# Substitutions in a nanobody directed at a Bacillaceae HNH domain-containing protein

Target, an HNH domain-containing protein from Bacillaceae: MRLDLEPVRSVAKPNHKRQSKLRAQRGKFPNAVRAEIKKHFQDTCQECGGKGIHIHHVQPKGSGVGRGVFTNGLLLCNKCHRWIHDEPSQKRLKYWQEVFRKKHGPNYYKDYEDLKREAWEKSNALGN

Starting nanobody, numbered sequentially along the chain: EVQLVESGGGLVQAGGSLRLSCVASGIDVEEDRLAWYRQPPGNERDWVATIAPDRIYYADSVKGRFTVSRDNAKNTLYLQMNSLEPEDTATYYCWDYFRPIWGQGTLVTVSS

Predicted starting complex, target first:
């Protein structure tokens, strides 16, 4: 499988290199994703019910793995956003990580490129 | 699917009390994050209270007067409203955060 996919791997290398250089952009929520999250939750803070303004990464962007995807965004009011962001113990963030994991699965914070790379790596570990 | 059915609204004098009910199906109220909202006539929706497995939040305007609770056996969320004021007049809705779904609401009218 791996060797019979050499042309696909060649195409993936250019795409992989480009996406690696744009890693910071993959962690940011695109405006379309922000709008989708706000529309879905009707501008409502998911923690307390107040006015939802901020979209917080459930799996943090700074960890290097949290992507700007719908399933990694938590819509929060100003007060809850500051509380969850600044809490030293991170108990509240870990609570939401577990909620998102149960709701969206263990890959909730990953984008398509993460999943494609992992599928390729798994195939090479099992294959030829 | 998820359904939320509010009841218990009515006409009450200022200073009086009412208990609203929200019967849920398709979710487990013990494990979910649920809220009460209200919409005064001709005005925007206002948040009232939120109950999660580990925390309860109240809007400042209702603290000390309103209490949210649940009965897990009946899969029902409650809002106990005491010391009612004319400003509490609204259609009250329960809401599920994970599936942002509103019920039909129940009207509360507080006369002075």
């Amino acid at each position: 499988m791996r060797l019979d996919l050499e042309p696909v791997r060649s195409v993936a290398k250019p795409n992989h290199k480009r996406q690696s250089k744009l890693r910071a952009q993959r962690g940011k929520f695109p405006n379309a994703v922000r709008a989708e999250i706000k529309k879905h939750f009707q501008d409502t803070c998911q923690e307390c019910g107040g006015k939802g303004i901020h979209i917080h990464h459930v799996q943090p962007k700074g960890s290097g793995v949290g992507r700007g995807v719908f399933t990694n965004g938590l819509l929060l009011c100003n007060k809850c956003h500051r509380w969850i962001h600044d809490e030293p113990s991170q108990k509240r963030l870990k609570y939401w990580q577990e909620v998102f994991r149960k709701k969206h699965g263990p890959n909730y914070y990953k984008d398509y490129e993460d999943l494609k790379r992992e599928a390729w790596e798994k195939s090479n570990a099992l294959g030829n | 699917e998820v359904q939320l059915v509010e009841s218990g609204g009515g006409l009450v004098q200022a200073g009086g009390s009412l208990r609203l009910s929200c019967v849920a199906s398709g979710i487990d109220v013990e494990e979910d994050r649920l809220a009460w909202y209200r919409q005064p006539p001709g005005n925007e929706r206002d948040w009232v209270a939120t109950i999660a497995p580990d925390r309860i939040y109240y809007a400042d305007s209702v603290k000390g007067r309103f209490t949210v609770s649940r009965d897990n056996a009946k899969n029902t969320l409650y809002l106990q409203m005491n010391s009612l004021e004319p400003e509490d007049t609204a259609t009250y809705y329960c809401w599920d955060y994970f599936r942002p779904i509103w019920g039909q609401g129940t009207l509360v009218t507080v006369s002075s």

The structures are computed, and every statement about binding is a prediction from a modelled interface, not a measurement.

## Trial 1: T50A, Y57I and R99L

In the binder's CDR2, T50 hydrogen-bonds to the backbone of target C48, while Y57 hydrogen-bonds to target E47 and lies against E47 and C48. In CDR3, R99 sits near another positive charge, target K103.

The variant ranks far worse than the starting design, which remains the running best. It cannot be placed reliably on the target. Losing both CDR2 hydroxyls and the ring may outweigh any relief from charge repulsion.

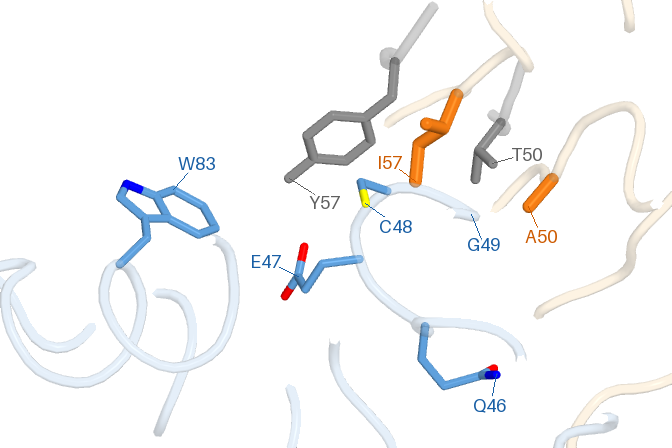
Y57I and T50A near target E47, C48 and W83, with old side chains gray, new ones orange and target residues blue. These views use one predicted model apiece and draw its polar contacts as dashes; a bond that most other predictions lack is treated as absent in the text.

## Trial 2: T50I, D54H and Y57E

Binder T50 and Y57, which meet target E47 and C48, change together with D54, the salt-bridge partner of target R92.

Predicted affinity is much lower, and the new contacts are uncertain. Histidine gives up the charge that complements target R92, and glutamate would put a negative charge beside target E47, so either could contribute.

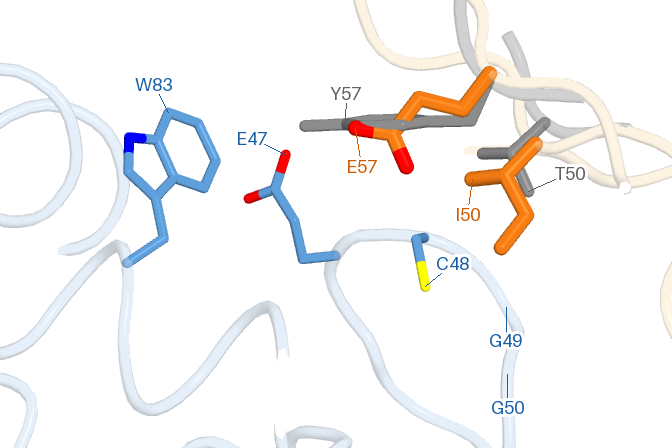
Y57E and T50I, overlaid on the earlier pose beside target E47, C48 and G49.

## Trial 3: Y57S and Y97T

Two binder tyrosines become small polar residues. Y57 covers target E47 and C48, and Y97 in CDR3 rests against target Q46.

The pair is predicted to impair binding severely, with no dependable bound arrangement. Serine and threonine keep a hydroxyl but probably lack the reach and nonpolar surface these sites use.

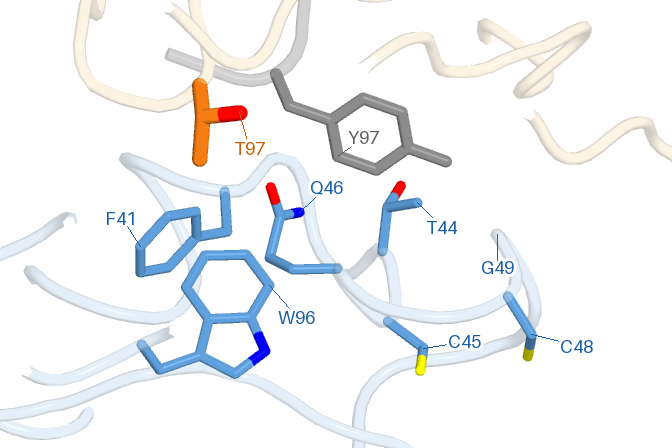
Y97T with target T44, Q46 and G49.

## Trial 4: R33N and R55Q

R33 in the binder's CDR1 forms a salt bridge with target E47, lies against target W96, and hydrogen-bonds to target Y95 and the backbone of Q46 and E47. Binder R55 in CDR2 leans on target W83.

This design ranks far below the running best, and its position on the target is unresolved. A short, neutral asparagine is unlikely to reproduce the R33 network, although R55Q may share responsibility.

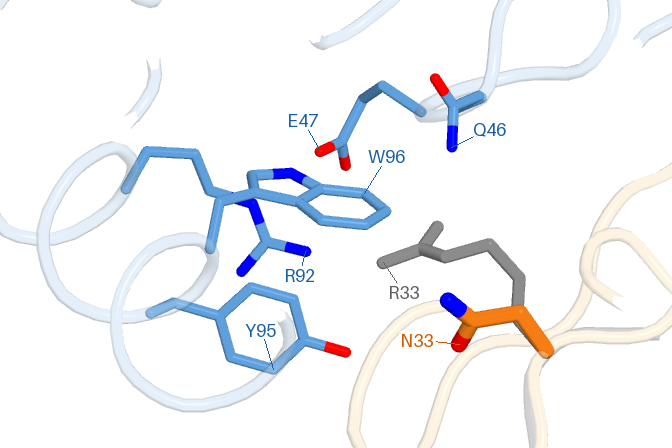
R33N, superimposed on the earlier pose near target Q46, E47, Y95 and W96.

## Trial 5: R55G and Y97F

Binder R55 loses the side chain that touches target W83, and binder Y97, next to target Q46, loses its hydroxyl.

Predicted affinity falls sharply. No reliable complex shows why. Glycine may uncover target W83 and loosen CDR2, but its effect cannot be separated from that of Y97F.

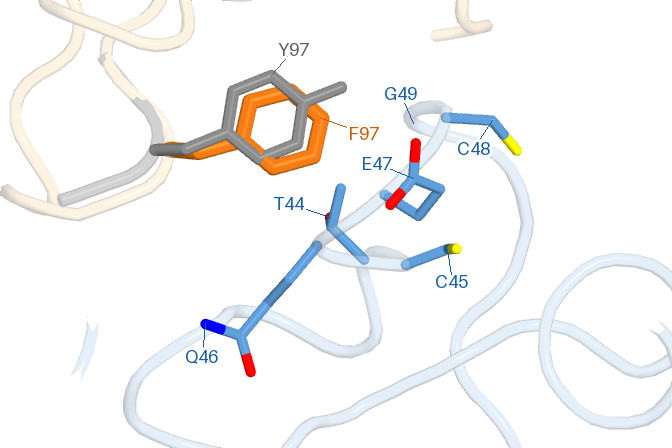
Y97F, placed on the earlier pose beside target Q46 and G49.

## Trial 6: T50I and Y57R

Both substitutions affect CDR2 hydrogen bonds, from T50 to the backbone of target C48 and from Y57 to target E47.

The result ranks much worse, with no trustworthy contacts to inspect. Arginine could in principle pair with target E47, but that apparently does not compensate for losing the flat ring and the threonine hydroxyl.

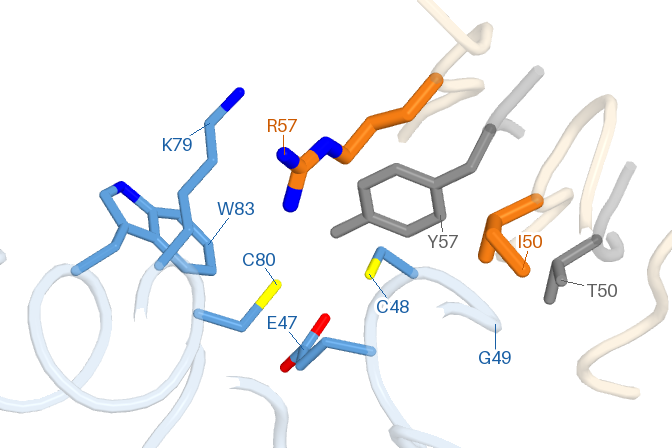
Y57R and T50I among target E47, C48, K79 and W83.

## Trial 7: Y57L and F98L

Leucine replaces two binder rings: Y57, against target E47 and C48, and F98 in CDR3, against target V99.

A large loss of affinity is predicted, and the binding geometry is uncertain. Leucine is hydrophobic but branched and smaller, so it may fit poorly in at least one of these places.

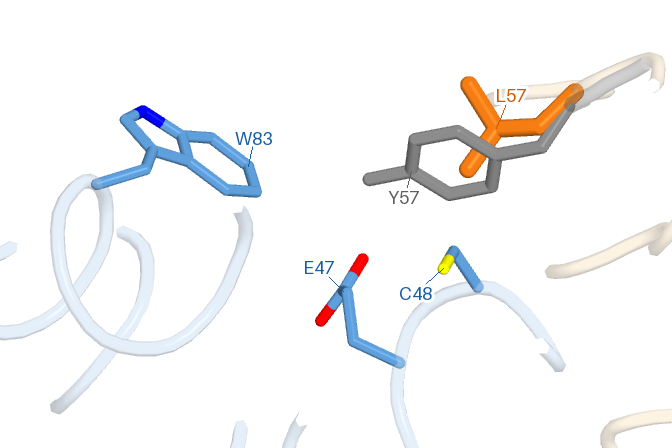
Y57L, overlaid on the earlier pose with target E47, C48 and W83.

## Trial 8: D54K and Y57F

Binder D54 pairs with target R92, and binder Y57 makes a hydrogen bond to target E47.

Changing both is predicted to impair binding greatly. The nanobody has no clear placement. Lysine would turn attraction to target R92 into repulsion, a plausible cause, while the separate cost of removing the tyrosine hydroxyl is unknown.

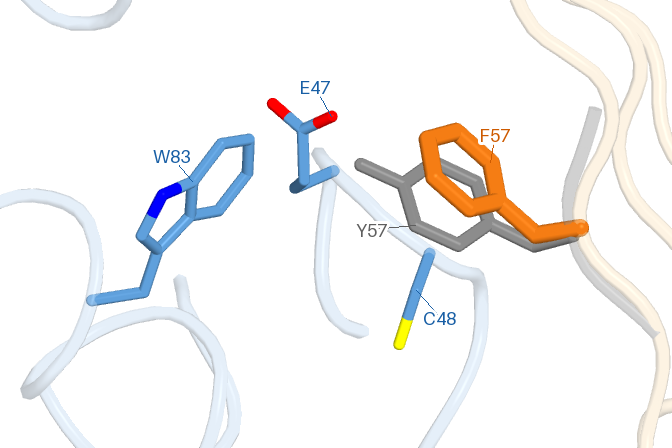
Y57F, set into the earlier pose near target E47, C48 and W83.

## Trial 9: E31D, R55K and Y97L

E31 in the binder's CDR1 has no consistent target contact. Binder R55 rests on target W83, and binder Y97 on target Q46.

The variant ranks better and becomes the running best, carrying all three substitutions forward. D31 still has no regular partner, K55 keeps the contact with target W83, and L97 meets target G49. Elsewhere, binder T50 now packs against target C48, and binder W95 against target Q42. The smaller leucine may let neighbouring residues settle closer, although no single substitution can be credited.

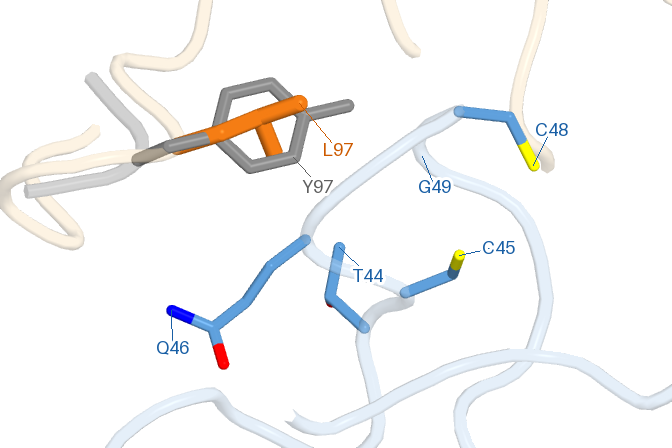
Y97L beside target Q46, C48 and G49.

## Trial 10: Y57R and P100F

Binder Y57 lies along target E47 and C48. P100 in CDR3 sits against H40 and F41 on a target helix.

Predicted affinity is far below that of the new running best, and no convincing complex emerges. Arginine may be a poor stand-in for the ring, and phenylalanine may be too large for the space proline fills.

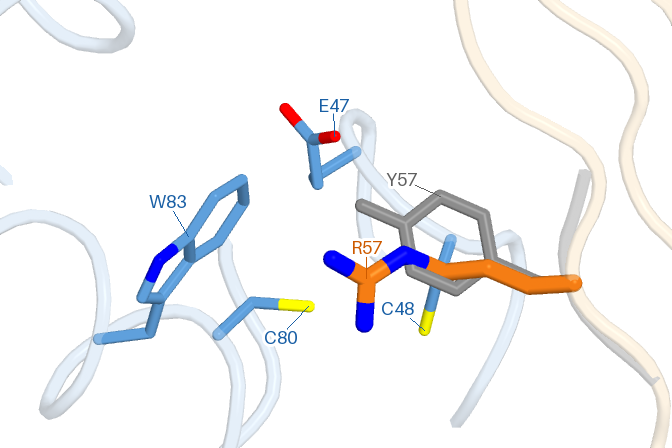
Y57R, superimposed on the earlier pose with target E47, C48, C80 and W83.

## Trial 11: R33H and P100E

Binder R33 supplies the salt bridge to target E47, while binder P100 offers a nonpolar surface to target H40 and F41.

This combination ranks far worse, leaving its contacts undetermined. Histidine is shorter than arginine and mostly uncharged, and glutamate would press a charge against target F41, so both sites probably lose complementarity.

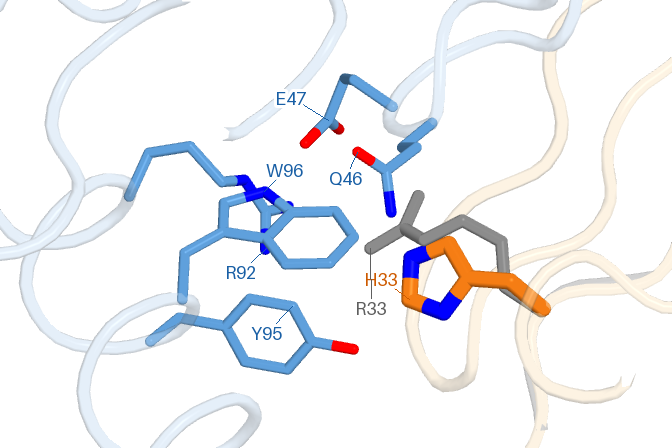
R33H, placed on the earlier pose near target E47, R92 and W96.

## Trial 12: R33P and Y57F

Both binder residues engage target E47, R33 through a salt bridge and Y57 through a hydrogen bond.

Binding is predicted to be heavily impaired, and the variant finds no well-defined position. Neither new side chain can offer target E47 a polar partner, and proline may also distort the end of CDR1.

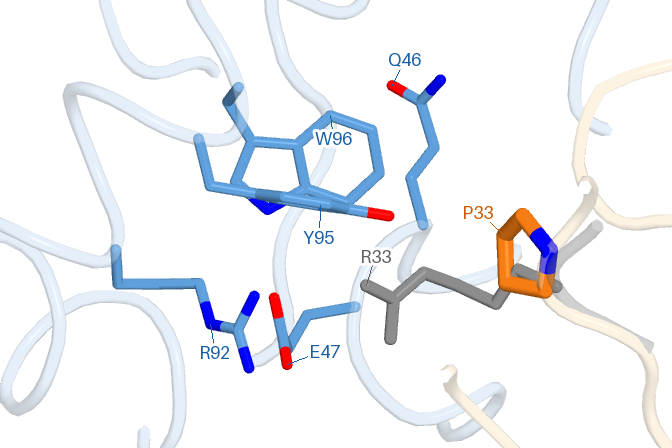
R33P, overlaid on the earlier pose beside target Q46, E47 and W96.

## Trial 13: R33K, L97Q and P100H

In the running best, binder R33 spans target Q46, E47, Y95 and W96. Binder L97 touches target G49, and binder P100 touches target H40 and F41.

The three together give much lower predicted affinity, without a dependable interface. Lysine retains the charge but lacks arginine's flat, multiply hydrogen-bonding tip. Making two nonpolar CDR3 contacts more polar could matter as much.

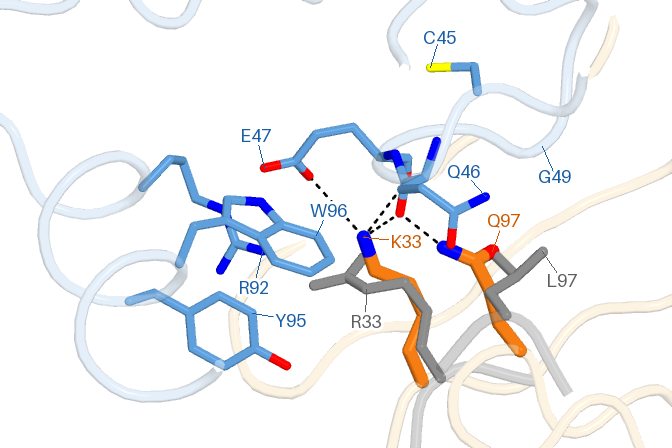
R33K and L97Q with target Q46, E47, G49 and W96.

## Trial 14: T50F and P53L

Binder T50 fits against target C48 and hydrogen-bonds to its backbone. Binder P53, also in CDR2, only grazes target Y95.

The design ranks much worse, and how it would sit is unclear. Phenylalanine removes the hydroxyl and probably crowds the target loop, while replacing proline could alter the shape of CDR2.

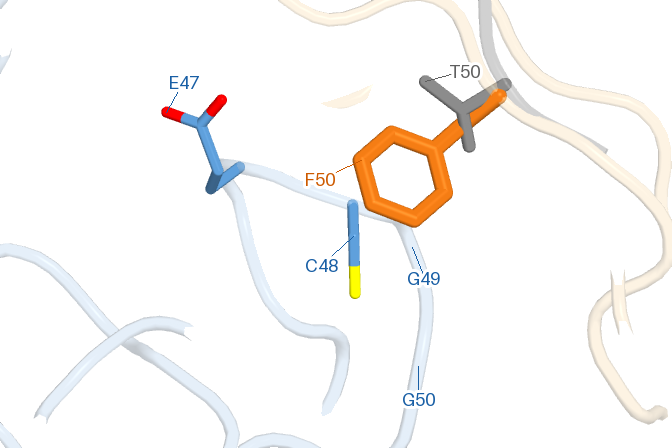
T50F, set into the earlier pose along target E47 to G50.

## Trial 15: Y57W and F98L

Binder Y57 covers target E47 and C48 and hydrogen-bonds to E47. Binder F98 lies against target W96 and V99, with its backbone bonded to target K103.

Predicted affinity is about unchanged, so the running best is kept. W57 preserves the packing without the hydrogen bond. L98 retains target W96 and the backbone bond but loses target V99. Binder R99 gains a backbone hydrogen bond to target H40, and binder R33 loses its bond to the backbone of target Q46.

F98L also appears in trial 7, with leucine at 57. The contrast suggests that an aromatic face at 57 matters more than its hydrogen bond, though the parent designs differ.

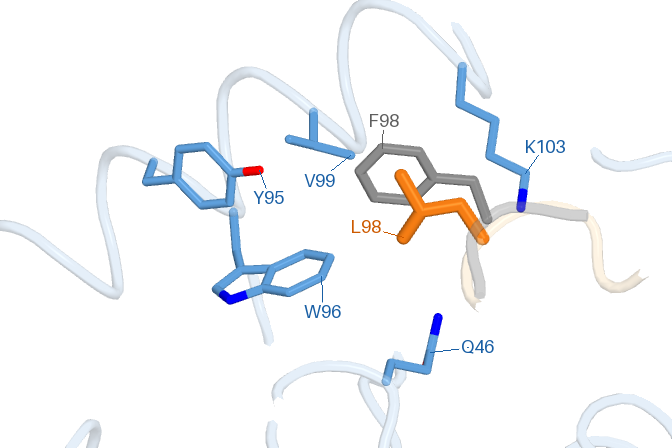
F98L near target W96, V99 and K103.

## Trial 16: R99N and P100V

Binder R99 has no persistent target contact in the running best. Its neighbour P100 rests on target H40 and F41.

These substitutions are predicted to improve binding, and both enter the running best. N99 hydrogen-bonds to target K103, and V100 keeps proline's partners. Binder F98 gains contact with target F41 and a backbone hydrogen bond to target Q46. Binder R33 now packs against target Y95, while framework W102 loses a hydrogen bond to target Q42.

A neutral acceptor probably suits target K103 better than arginine does, and removing proline may let CDR3 adjust. The two effects are not separated.

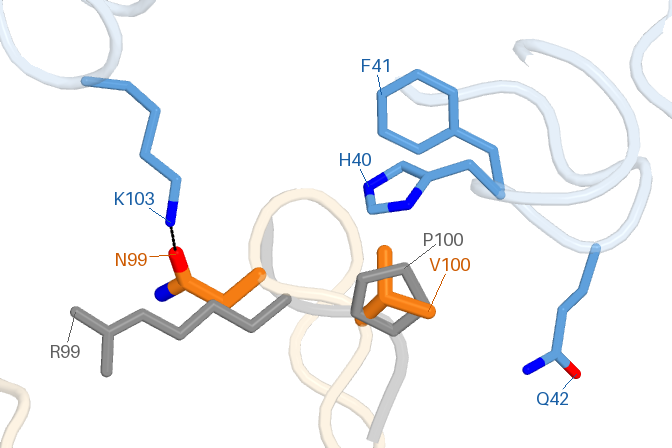
P100V and R99N with target H40, F41, Q42 and K103.

## Trial 17: R33K, F98Y and V100Y

Binder R33 pairs with target E47 and lies against target Y95 and W96. Binder F98 is now nestled among target F41, W96, V99, F100 and K103, and binder V100 meets target H40 and F41.

Against the running best, this variant ranks far worse. K33 bonds to the backbone of target Q46 and E47 but loses the salt bridge and packing. Y98 merely brushes target Y95. Y100 keeps target F41 and bonds to target Q46, but leaves H40. Binder Y37 and L97 stop packing against target G49, as does binder W102 against target Q42.

A hydroxyl in the largely nonpolar pocket, or extra bulk at binder position 100, may displace CDR3 while lysine weakens the central anchor.

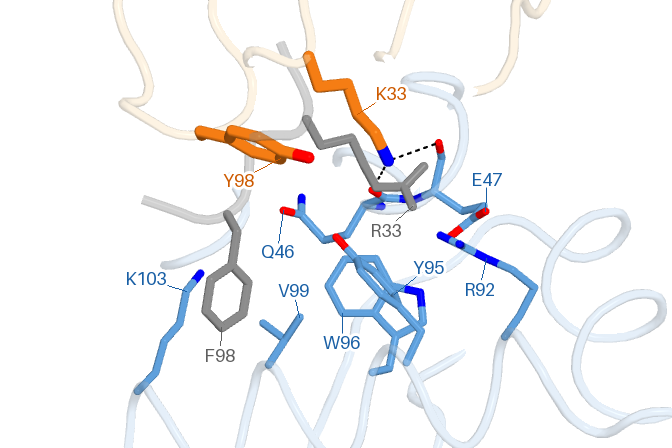
R33K and F98Y among target E47, Y95, W96 and V99.

## Trial 18: T50Y and F98Y

Tyrosine replaces binder T50, which sits tight against target C48, and binder F98, which fills the pocket around target F41, W96 and F100.

Predicted affinity drops steeply, and the new contacts cannot be assigned. As in trial 14, a ring at 50 probably lacks room, and the added hydroxyl at 98 may be costly to bury.

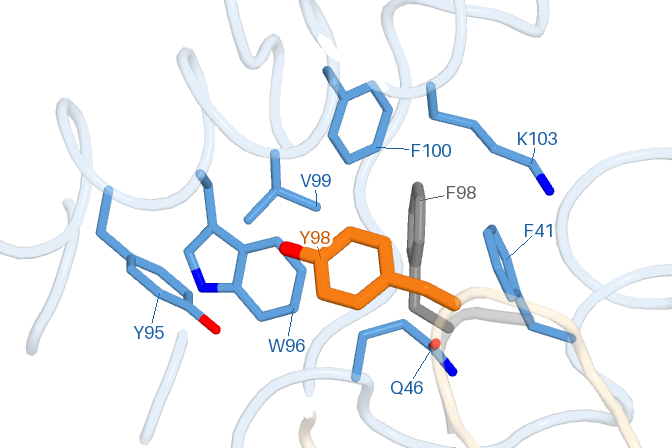
F98Y, superimposed on the earlier pose with target F41, W96, V99 and F100.

## The design with E31D, R55K, Y97L, R99N and P100V

The best design overall comes from trial 16 and includes the substitutions of trial 9. It ranks far better than the start, and its interface is predicted with moderate confidence.

Final nanobody: EVQLVESGGGLVQAGGSLRLSCVASGIDVEDDRLAWYRQPPGNERDWVATIAPDKIYYADSVKGRFTVSRDNAKNTLYLQMNSLEPEDTATYYCWDLFNVIWGQGTLVTVSS

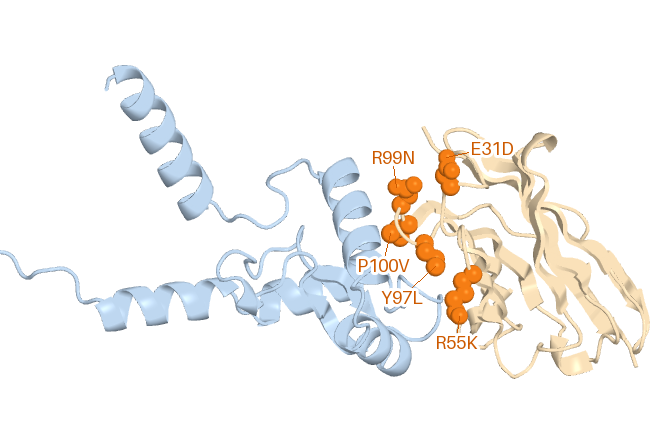
The whole final complex, with the target pale blue, the binder pale orange and side chains that differ from the start as orange spheres.

## What this target wants from a binder

The predictions favor a close grip on the target loop from Q46 to G50. On the binder, this means arginine at 33 to pair with target E47, a small hydroxyl-bearing threonine at 50 for the backbone of target C48, and an aromatic residue at 57, either tyrosine or apparently tryptophan. Framework Y37 and W47 add hydrogen bonds to the loop's backbone. Nearby, an acidic residue at binder 54 complements target R92, and lysine or arginine at 55 lies on target W83.

In CDR3, the favored pattern is leucine at 97 against target Q46 and G49, phenylalanine at 98 in the hydrophobic pocket, neutral asparagine at 99 for target K103, and compact valine at 100 against target H40 and F41.

Because every trial combines substitutions, these preferences are inferences. The predictions argue against replacing binder R33, even with lysine, enlarging T50, removing the charge at 54 or the ring at 57, and placing polar side chains at 97 or 98 or bulky or charged ones at 100.